Biochemist: The target is a VOC family protein from Actinomycetota.

Target sequence: MTESGTPRPPDVFVVLDALDAARLASFWAKALHYRRLERMEQYEVLAPPEGVAAPVMLLQQVTEPTPGKLRMHLDLHVPDAEAEAHRLVALGATRIGEGTLGEIRWICMSDPEGNVFDLGWQ

Starting minibinder: SEDEKLLKEKRKEFLEKAERWRKARREGNKEEEKRLEEELDELDTQSRMLAARMYKKMMQEREQNQ

Predicted complex (target, then binder):
Amino acid sequence: MTESGTPRPPDVFVVLDALDAARLASFWAKALHYRRLERMEQYEVLAPPEGVAAPVMLLQQVTEPTPGKLRMHLDLHVPDAEAEAHRLVALGATRIGEGTLGEIRWICMSDPEGNVFDLGWQ
Amino acid sequence: SEDEKLLKEKRKEFLEKAERWRKARREGNKEEEKRLEEELDELDTQSRMLAARMYKKMMQEREQNQ
């Protein structure tokens, strides 16, 4: 955290589809020098070393590539995803949808070249 | 936990709909294929957001147990 007037970056999750998530997690943990945490259903969870500010990586077990989706995408968690969506639209992004699961909310976005990503609340 | 149970339920629903999606694709049923793709996308997003919440809770618990 810089001085108190500087905006903070989002919590970033890099999500990568994997045909063999356990094997790919072994590769990426070694490649990134990341810790391998307890699996959450289809997600192998890789976190940076303790005390290091870097993105979490989720390797999502899939049986086949999902048509029309990126094999790797970002989930960005910010304090106010509505405000962030407006800011990103002003920068050239497009708001393409939204959803909920109980209290969890998200906004679906695409960047200026149509790469999809999601905004969530911290 | 409740989050773990819910994630299991979402994963099961996803896998069942994915099989129906493959069937629709094999049979050339474009309307059903598209509808199922939209439902699968929603379930996928729900699962990722839930996994992120579970991760955040796990990190909070580790900080409290230091």

Structural biologist: Nothing here is measured; every structure and every effect on binding is a model's prediction.

Biochemist: The first trial puts p.Ser47Trp, p.Met58Tyr and p.Arg62Trp into the binder's second helix. What happens?

Structural biologist: A predicted loss, so the starting design remains the reference. Ser47 originally lies against target Tyr43, Met58 against target Leu37, and Arg62 near target Arg35. The mutant cannot be placed reliably. The aromatic rings may be too bulky, but no single one can be blamed.

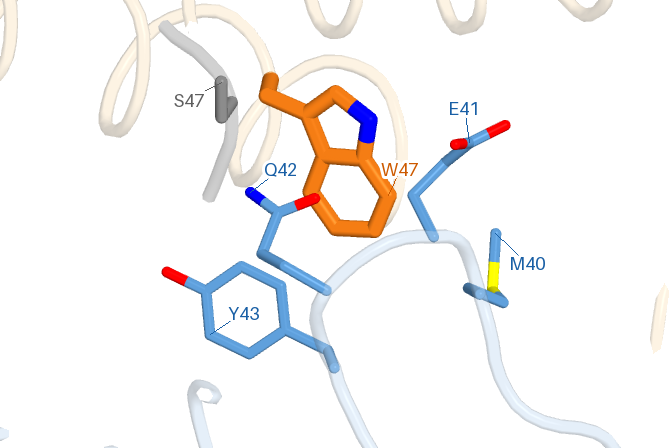
The binder's p.Ser47Trp near target Met40, Glu41, Gln42 and Tyr43, with the old side chain gray, the new one orange and target residues blue. Here and below, any dashes link polar atoms that lie close in one sampled model; some don't hold up in repeat predictions, and the text doesn't count them.

Biochemist: What about p.Lys8Arg and p.Trp21Phe in the first helix, with p.Arg48Lys in the second?

Structural biologist: The predicted loss is large, and the binding mode becomes uncertain. In the reference, Lys8 meets target Glu41, and Trp21 meets target Glu64 and Pro67. Arg48 hydrogen-bonds to target Tyr43 and His73 and forms salt bridges with target Asp75 and Asp118. Lysine keeps the charge but lacks arginine's broad hydrogen-bonding group, which may contribute.

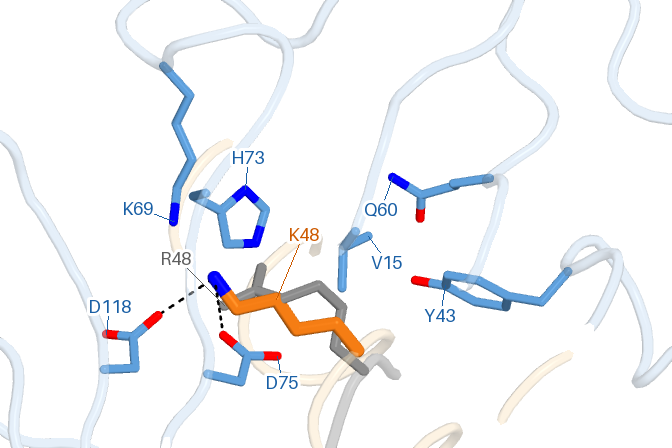
The binder's p.Arg48Lys among target Val15, Tyr43, His73, Asp75 and Asp118.

Biochemist: And p.Glu42Asp, p.Met49Pro and p.Arg53Phe, all in the second helix?

Structural biologist: They bring a large predicted loss, with no dependable placement. The original side chains cover the target's strands: Glu42 at Trp106, Arg53 at Ile104, and Met49 at both of these and Asp118. Proline is a natural suspect because it breaks a helix's backbone hydrogen bonding.

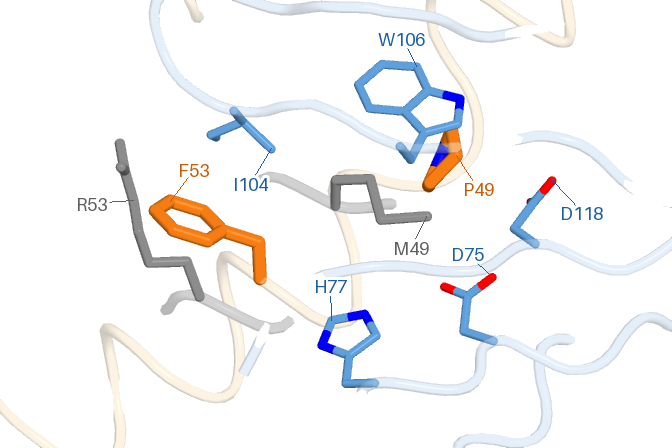
The binder's p.Met49Pro and p.Arg53Phe near target Ile104, Trp106 and Asp118.

Biochemist: How does p.Arg53Met do alone?

Structural biologist: Predicted binding is essentially unchanged, and the reference stays. Methionine rests against target Ile104 as arginine does, suggesting that a long carbon chain matters more here than charge. Binder Trp21 leaves target Pro67 and binder Asp41 loses its salt bridge to target Lys69, at no evident net cost.

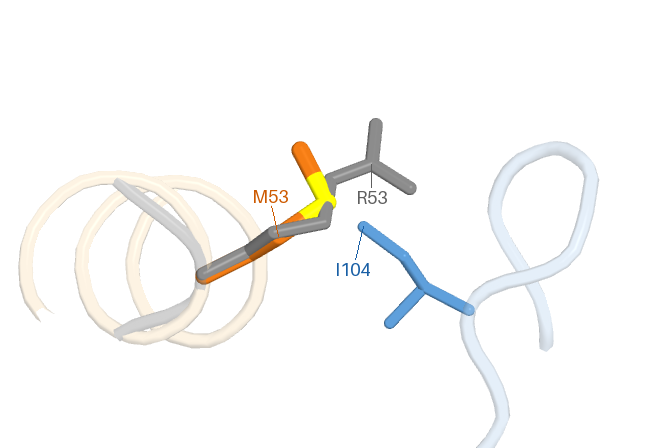
The binder's p.Arg53Met beside target Ile104.

Biochemist: What does p.Glu4Ala do, near the start of the first helix?

Structural biologist: It gives a predicted gain and joins the reference. Neither side chain consistently reaches the target, and binder Trp21 loses touch with target Pro67, so contacts don't explain it. Alanine's preference for helices might help, as might removing a negative charge.

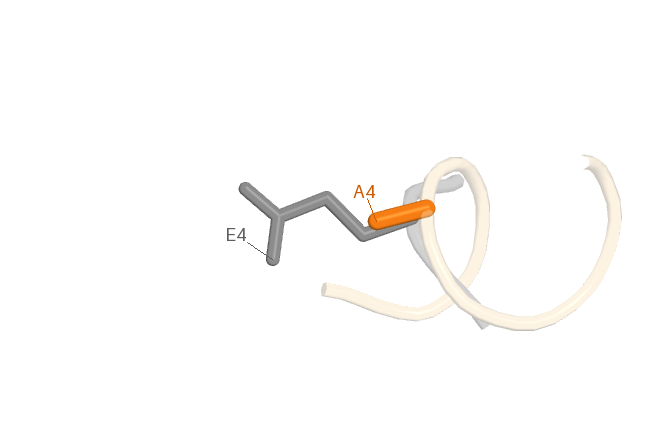
The binder's p.Glu4Ala, with no target residue close enough to draw.

Biochemist: Next come p.Arg11His in the first helix and p.Leu50Ile and p.Lys56Phe in the second.

Structural biologist: A large predicted gain, and all three are carried forward. Arg11 only leans on target Gln42, whereas histidine hydrogen-bonds to it and also reaches target Glu41. Ile50 keeps target Leu101 but gives up target Ile104. Phe56 trades lysine's hydrogen bonds to target His77 and Trp121 for packing against target Asp11, Phe13, His77 and Gln122, and binder Ala52 now meets that histidine too. A ring plausibly suits this partly aromatic patch, though the credit belongs to the set.

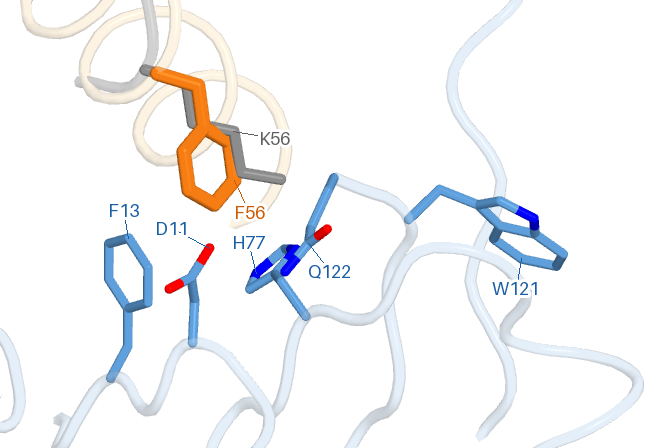
The binder's p.Lys56Phe among target Asp11, Phe13, His77, Trp121 and Gln122.

Biochemist: What about p.Met49Phe, midway along the second helix?

Structural biologist: That produces a large predicted loss. Methionine sits on target Ile104 and Trp106; phenylalanine keeps both and extends to target Asp75, His77, Asp118, Leu119 and Gly120. Meanwhile, binder Ala52 loses target His77 and binder Phe56 loses target Gln122. The rigid ring may crowd the site and unsettle its neighbours, so touching more residues need not mean fitting better.

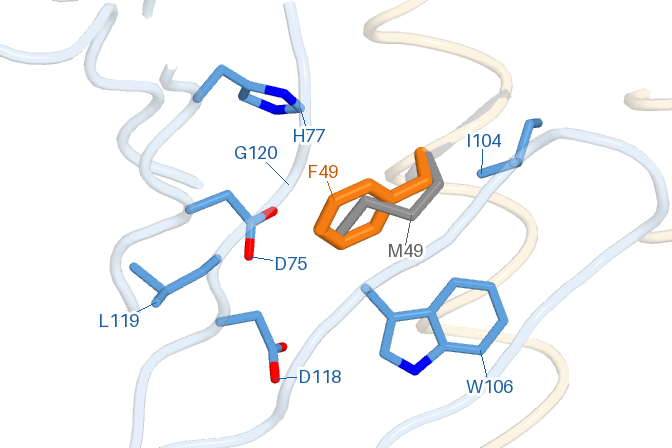
The binder's p.Met49Phe near target Asp75, His77, Ile104, Trp106 and Asp118.

Biochemist: And the combination of p.His11Tyr, p.Ser47Gln and p.Arg62Glu?

Structural biologist: Here the predicted loss is large. Tyr11 gives up histidine's contact with target Glu41 and hydrogen bond to target Gln42, bonding instead to the backbone of target Gln61. Gln47 stays against target Tyr43 and picks up a bond to target Gln42. Glu62 replaces repulsion from target Arg35 with a salt bridge, although it is near target Glu50. That exchange looks reasonable, so the cost may lie at binder position 11 or 47.

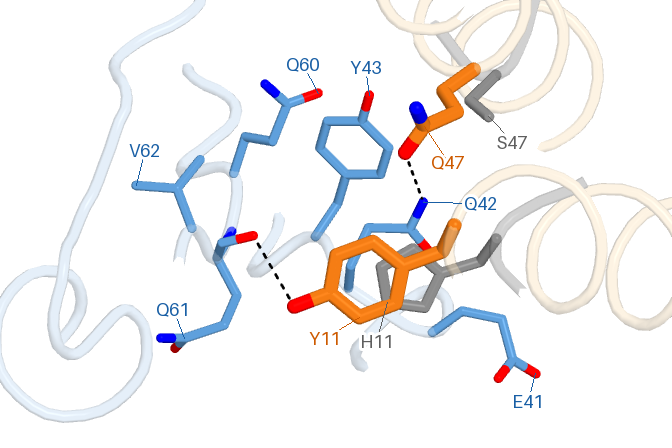
The binder's p.His11Tyr and p.Ser47Gln near target Glu41, Gln42, Tyr43 and Gln61.

Biochemist: How does the first helix respond to p.Lys8Leu?

Structural biologist: With a large predicted loss. Lysine lies along target Glu41, while leucine only grazes it. Binder Leu7 also loses target Met40, and binder His11 loses both target Glu41 and its hydrogen bond to target Gln42. A long, positive side chain probably helps seat the helix on this acidic loop.

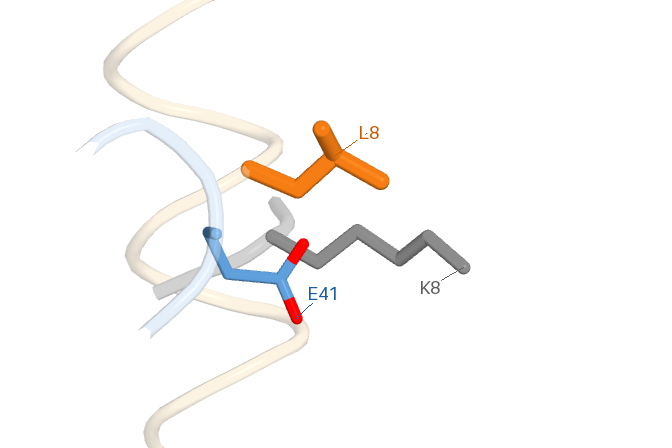
The binder's p.Lys8Leu beside target Glu41.

Biochemist: Then p.Arg25Leu in the first helix, with p.Asp44Asn and p.Gln46Arg in the second?

Structural biologist: Together they cause a large predicted loss. Leu25 cannot make arginine's salt bridge to target Glu64. Asn44 retains the hydrogen bond to target Gln60 but loses aspartate's pairing with target Lys69. Arg46 stays on target Trp106 but, unlike glutamine, misses target Leu101, which binder Lys10 also leaves. Both lost charge pairs and poorer packing could contribute.

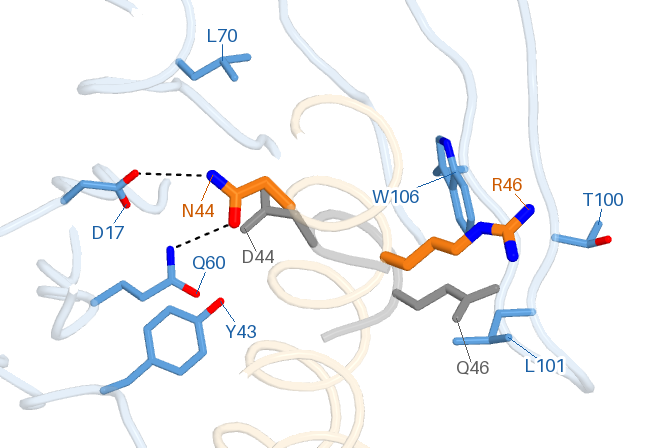
The binder's p.Asp44Asn and p.Gln46Arg near target Gln60, Leu101 and Trp106.

Biochemist: What follows from p.His11Lys, p.Lys34Glu and p.Ser47Ile?

Structural biologist: A large predicted loss. Lys11 touches target Gln42 without histidine's hydrogen bond or its contact with target Glu41. Position 34, in the binder's second helix, stays off the interface either way. Ile47 meets target Tyr43 as serine does, but binder Leu7 loses target Tyr43 and Met40. The bulkier isoleucine may displace it, though the trial cannot separate the effects.

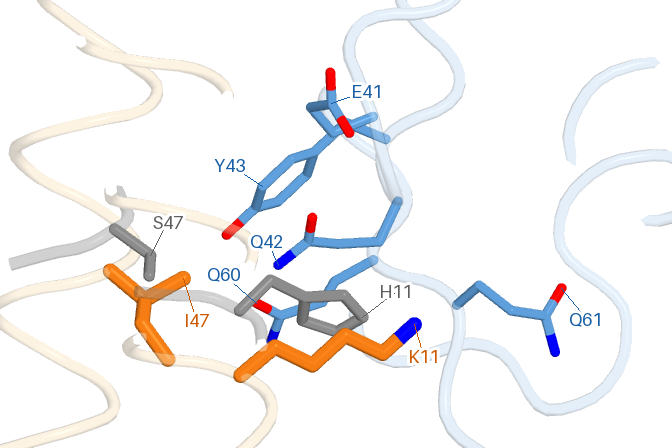
The binder's p.His11Lys and p.Ser47Ile near target Glu41, Gln42 and Tyr43.

Biochemist: What about p.Lys8Met, p.Glu42Arg and p.Arg62Tyr?

Structural biologist: This set also shows a large predicted loss. Met8 preserves the contact with target Glu41, minus lysine's charge, and Arg42 loses glutamate's place on target Trp106. Tyr62 removes the repulsion from target Arg35 and hydrogen-bonds to target Glu50. Any benefit there seems outweighed, and binder Arg25 loses its salt bridge to target Glu64 as well.

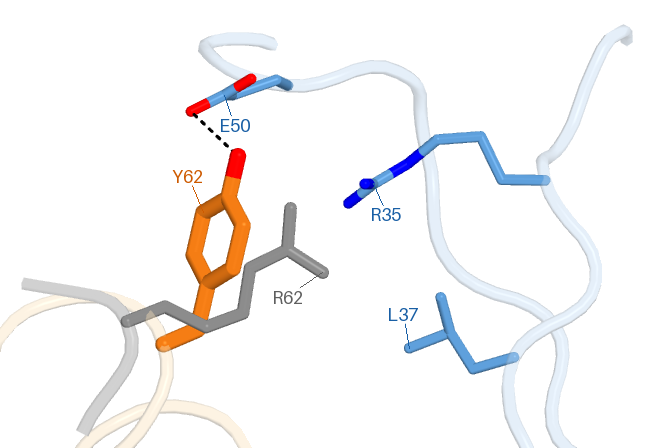
The binder's p.Arg62Tyr near target Arg35, Leu37 and Glu50.

Biochemist: And p.Lys12Gln in the first helix, paired with p.Arg62Glu?

Structural biologist: The pair yields a predicted gain, and both enter the reference. Neither lysine nor glutamine at binder position 12 holds on to the target. Glu62 again turns repulsion from target Arg35 into a salt bridge, despite nearby target Glu50. That is the likelier explanation, and it suggests that its companions caused the earlier loss, but Gln12 may contribute.

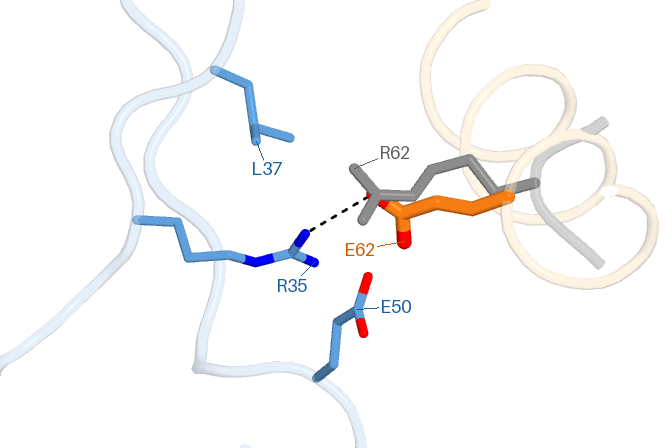
The binder's p.Arg62Glu near target Arg35, Leu37 and Glu50.

Biochemist: How do p.Leu7Tyr and p.Met49Leu fare, one in each helix?

Structural biologist: They come out as a large predicted loss. Tyr7 keeps leucine's contacts with target Glu41 and Tyr43 but swaps target Met40 for Gln42. Leu49 meets target Ile104 and Trp106, like methionine. Elsewhere, binder His11 loses its hydrogen bond to target Gln42, and binder Ser47 and Arg48 lose a contact and a backbone hydrogen bond, respectively, with target Tyr43. The tyrosine may be wedging into that region, although leucine's branching could matter too.

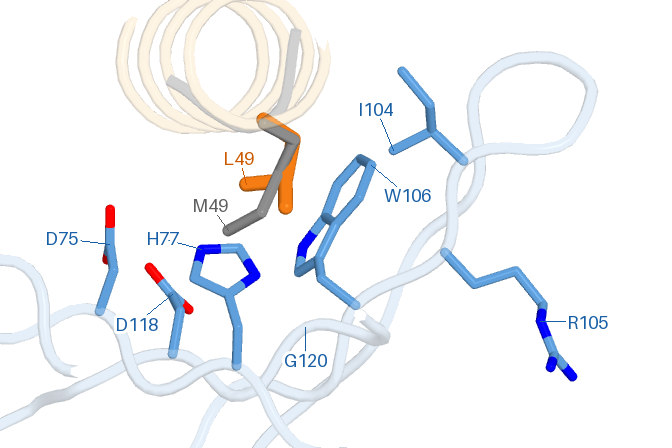
The binder's p.Met49Leu near target Ile104, Trp106 and Asp118.

Biochemist: What happens with p.Arg22Gln, p.Glu42Lys and p.Arg48Lys?

Structural biologist: The outcome is a large predicted loss. In the first helix, Arg22 only skims target Thr63 and Glu64, while glutamine settles against Glu64 and bonds to the backbone of target Pro65. Lys42, however, leaves target Trp106. Lys48 keeps arginine's salt bridges to target Asp75 and Asp118 but loses target Tyr43. Charge alone may therefore be insufficient at that position.

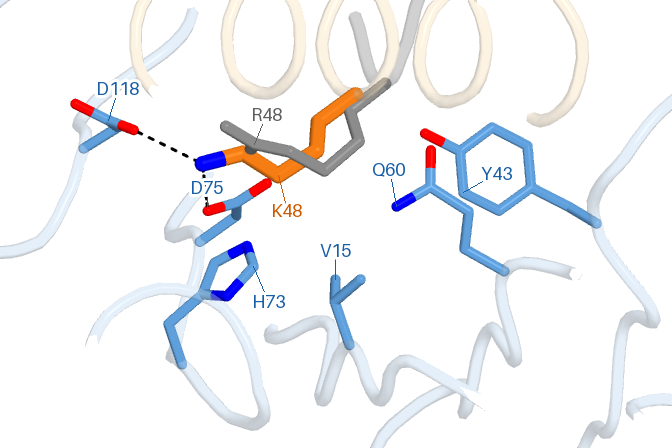
The binder's p.Arg48Lys among target Tyr43, His73, Asp75 and Asp118.

Biochemist: And p.His11Arg with p.Gln12Lys, restoring the starting residues there?

Structural biologist: A large predicted loss, so the reference stands. Arg11 touches target Gln42 and bonds to the backbone of target Gln61, but lacks histidine's hydrogen bond to Gln42 and contact with target Glu41. Binder position 12 remains off the interface. This points to His11 as important, without isolating it.

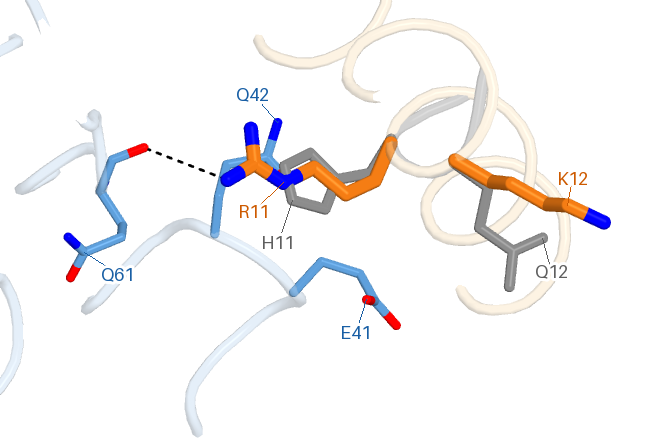
The binder's p.His11Arg and p.Gln12Lys near target Glu41, Gln42 and Gln61.

Biochemist: Which design is best overall?

Structural biologist: The one carrying p.Glu4Ala, p.Arg11His, p.Lys12Gln, p.Leu50Ile, p.Lys56Phe and p.Arg62Glu. It shows a large predicted gain over the start, with a confidently modelled interface.

Final sequence: SEDAKLLKEKHQEFLEKAERWRKARREGNKEEEKRLEEELDELDTQSRMIAARMYFKMMQEEEQNQ

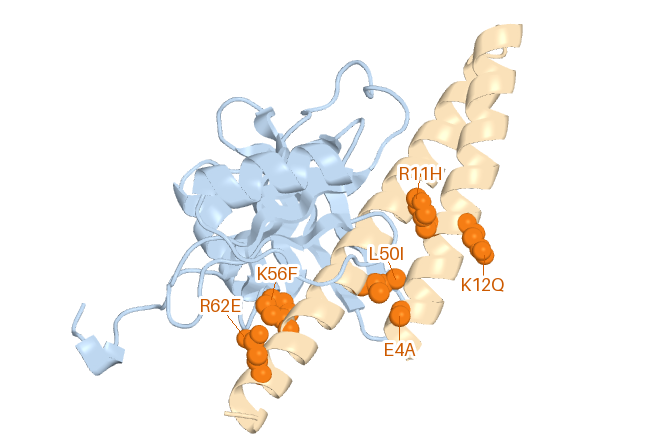
The whole final complex, with the target pale blue, the binder pale orange and side chains that differ from the start as orange spheres.

Biochemist: What does this target want from a binder?

Structural biologist: The predictions favor a helix lying across its strands. Binder Arg48 reaches target Tyr43, His73, Asp75 and Asp118, flexible Met49 covers target Ile104 and Trp106, and aromatic Tyr55 and Phe56 meet target Phe13. Binder position 53 accepts arginine or methionine.

Along the target's loops, they favor binder Leu7, Lys8 and His11 against the stretch from Met40 to Gln42. Complementary charges also appear useful, with binder Arg25 facing target Glu64 and binder Glu62 facing target Arg35.

The clearest things to avoid in the binder are phenylalanine at 49 and leucine at 8, each a large predicted loss alone. Evidence from combined mutations also argues, less firmly, against replacing His11 or Arg48, enlarging Leu7 or Ser47, and putting a positive charge at 42 or proline in the second helix.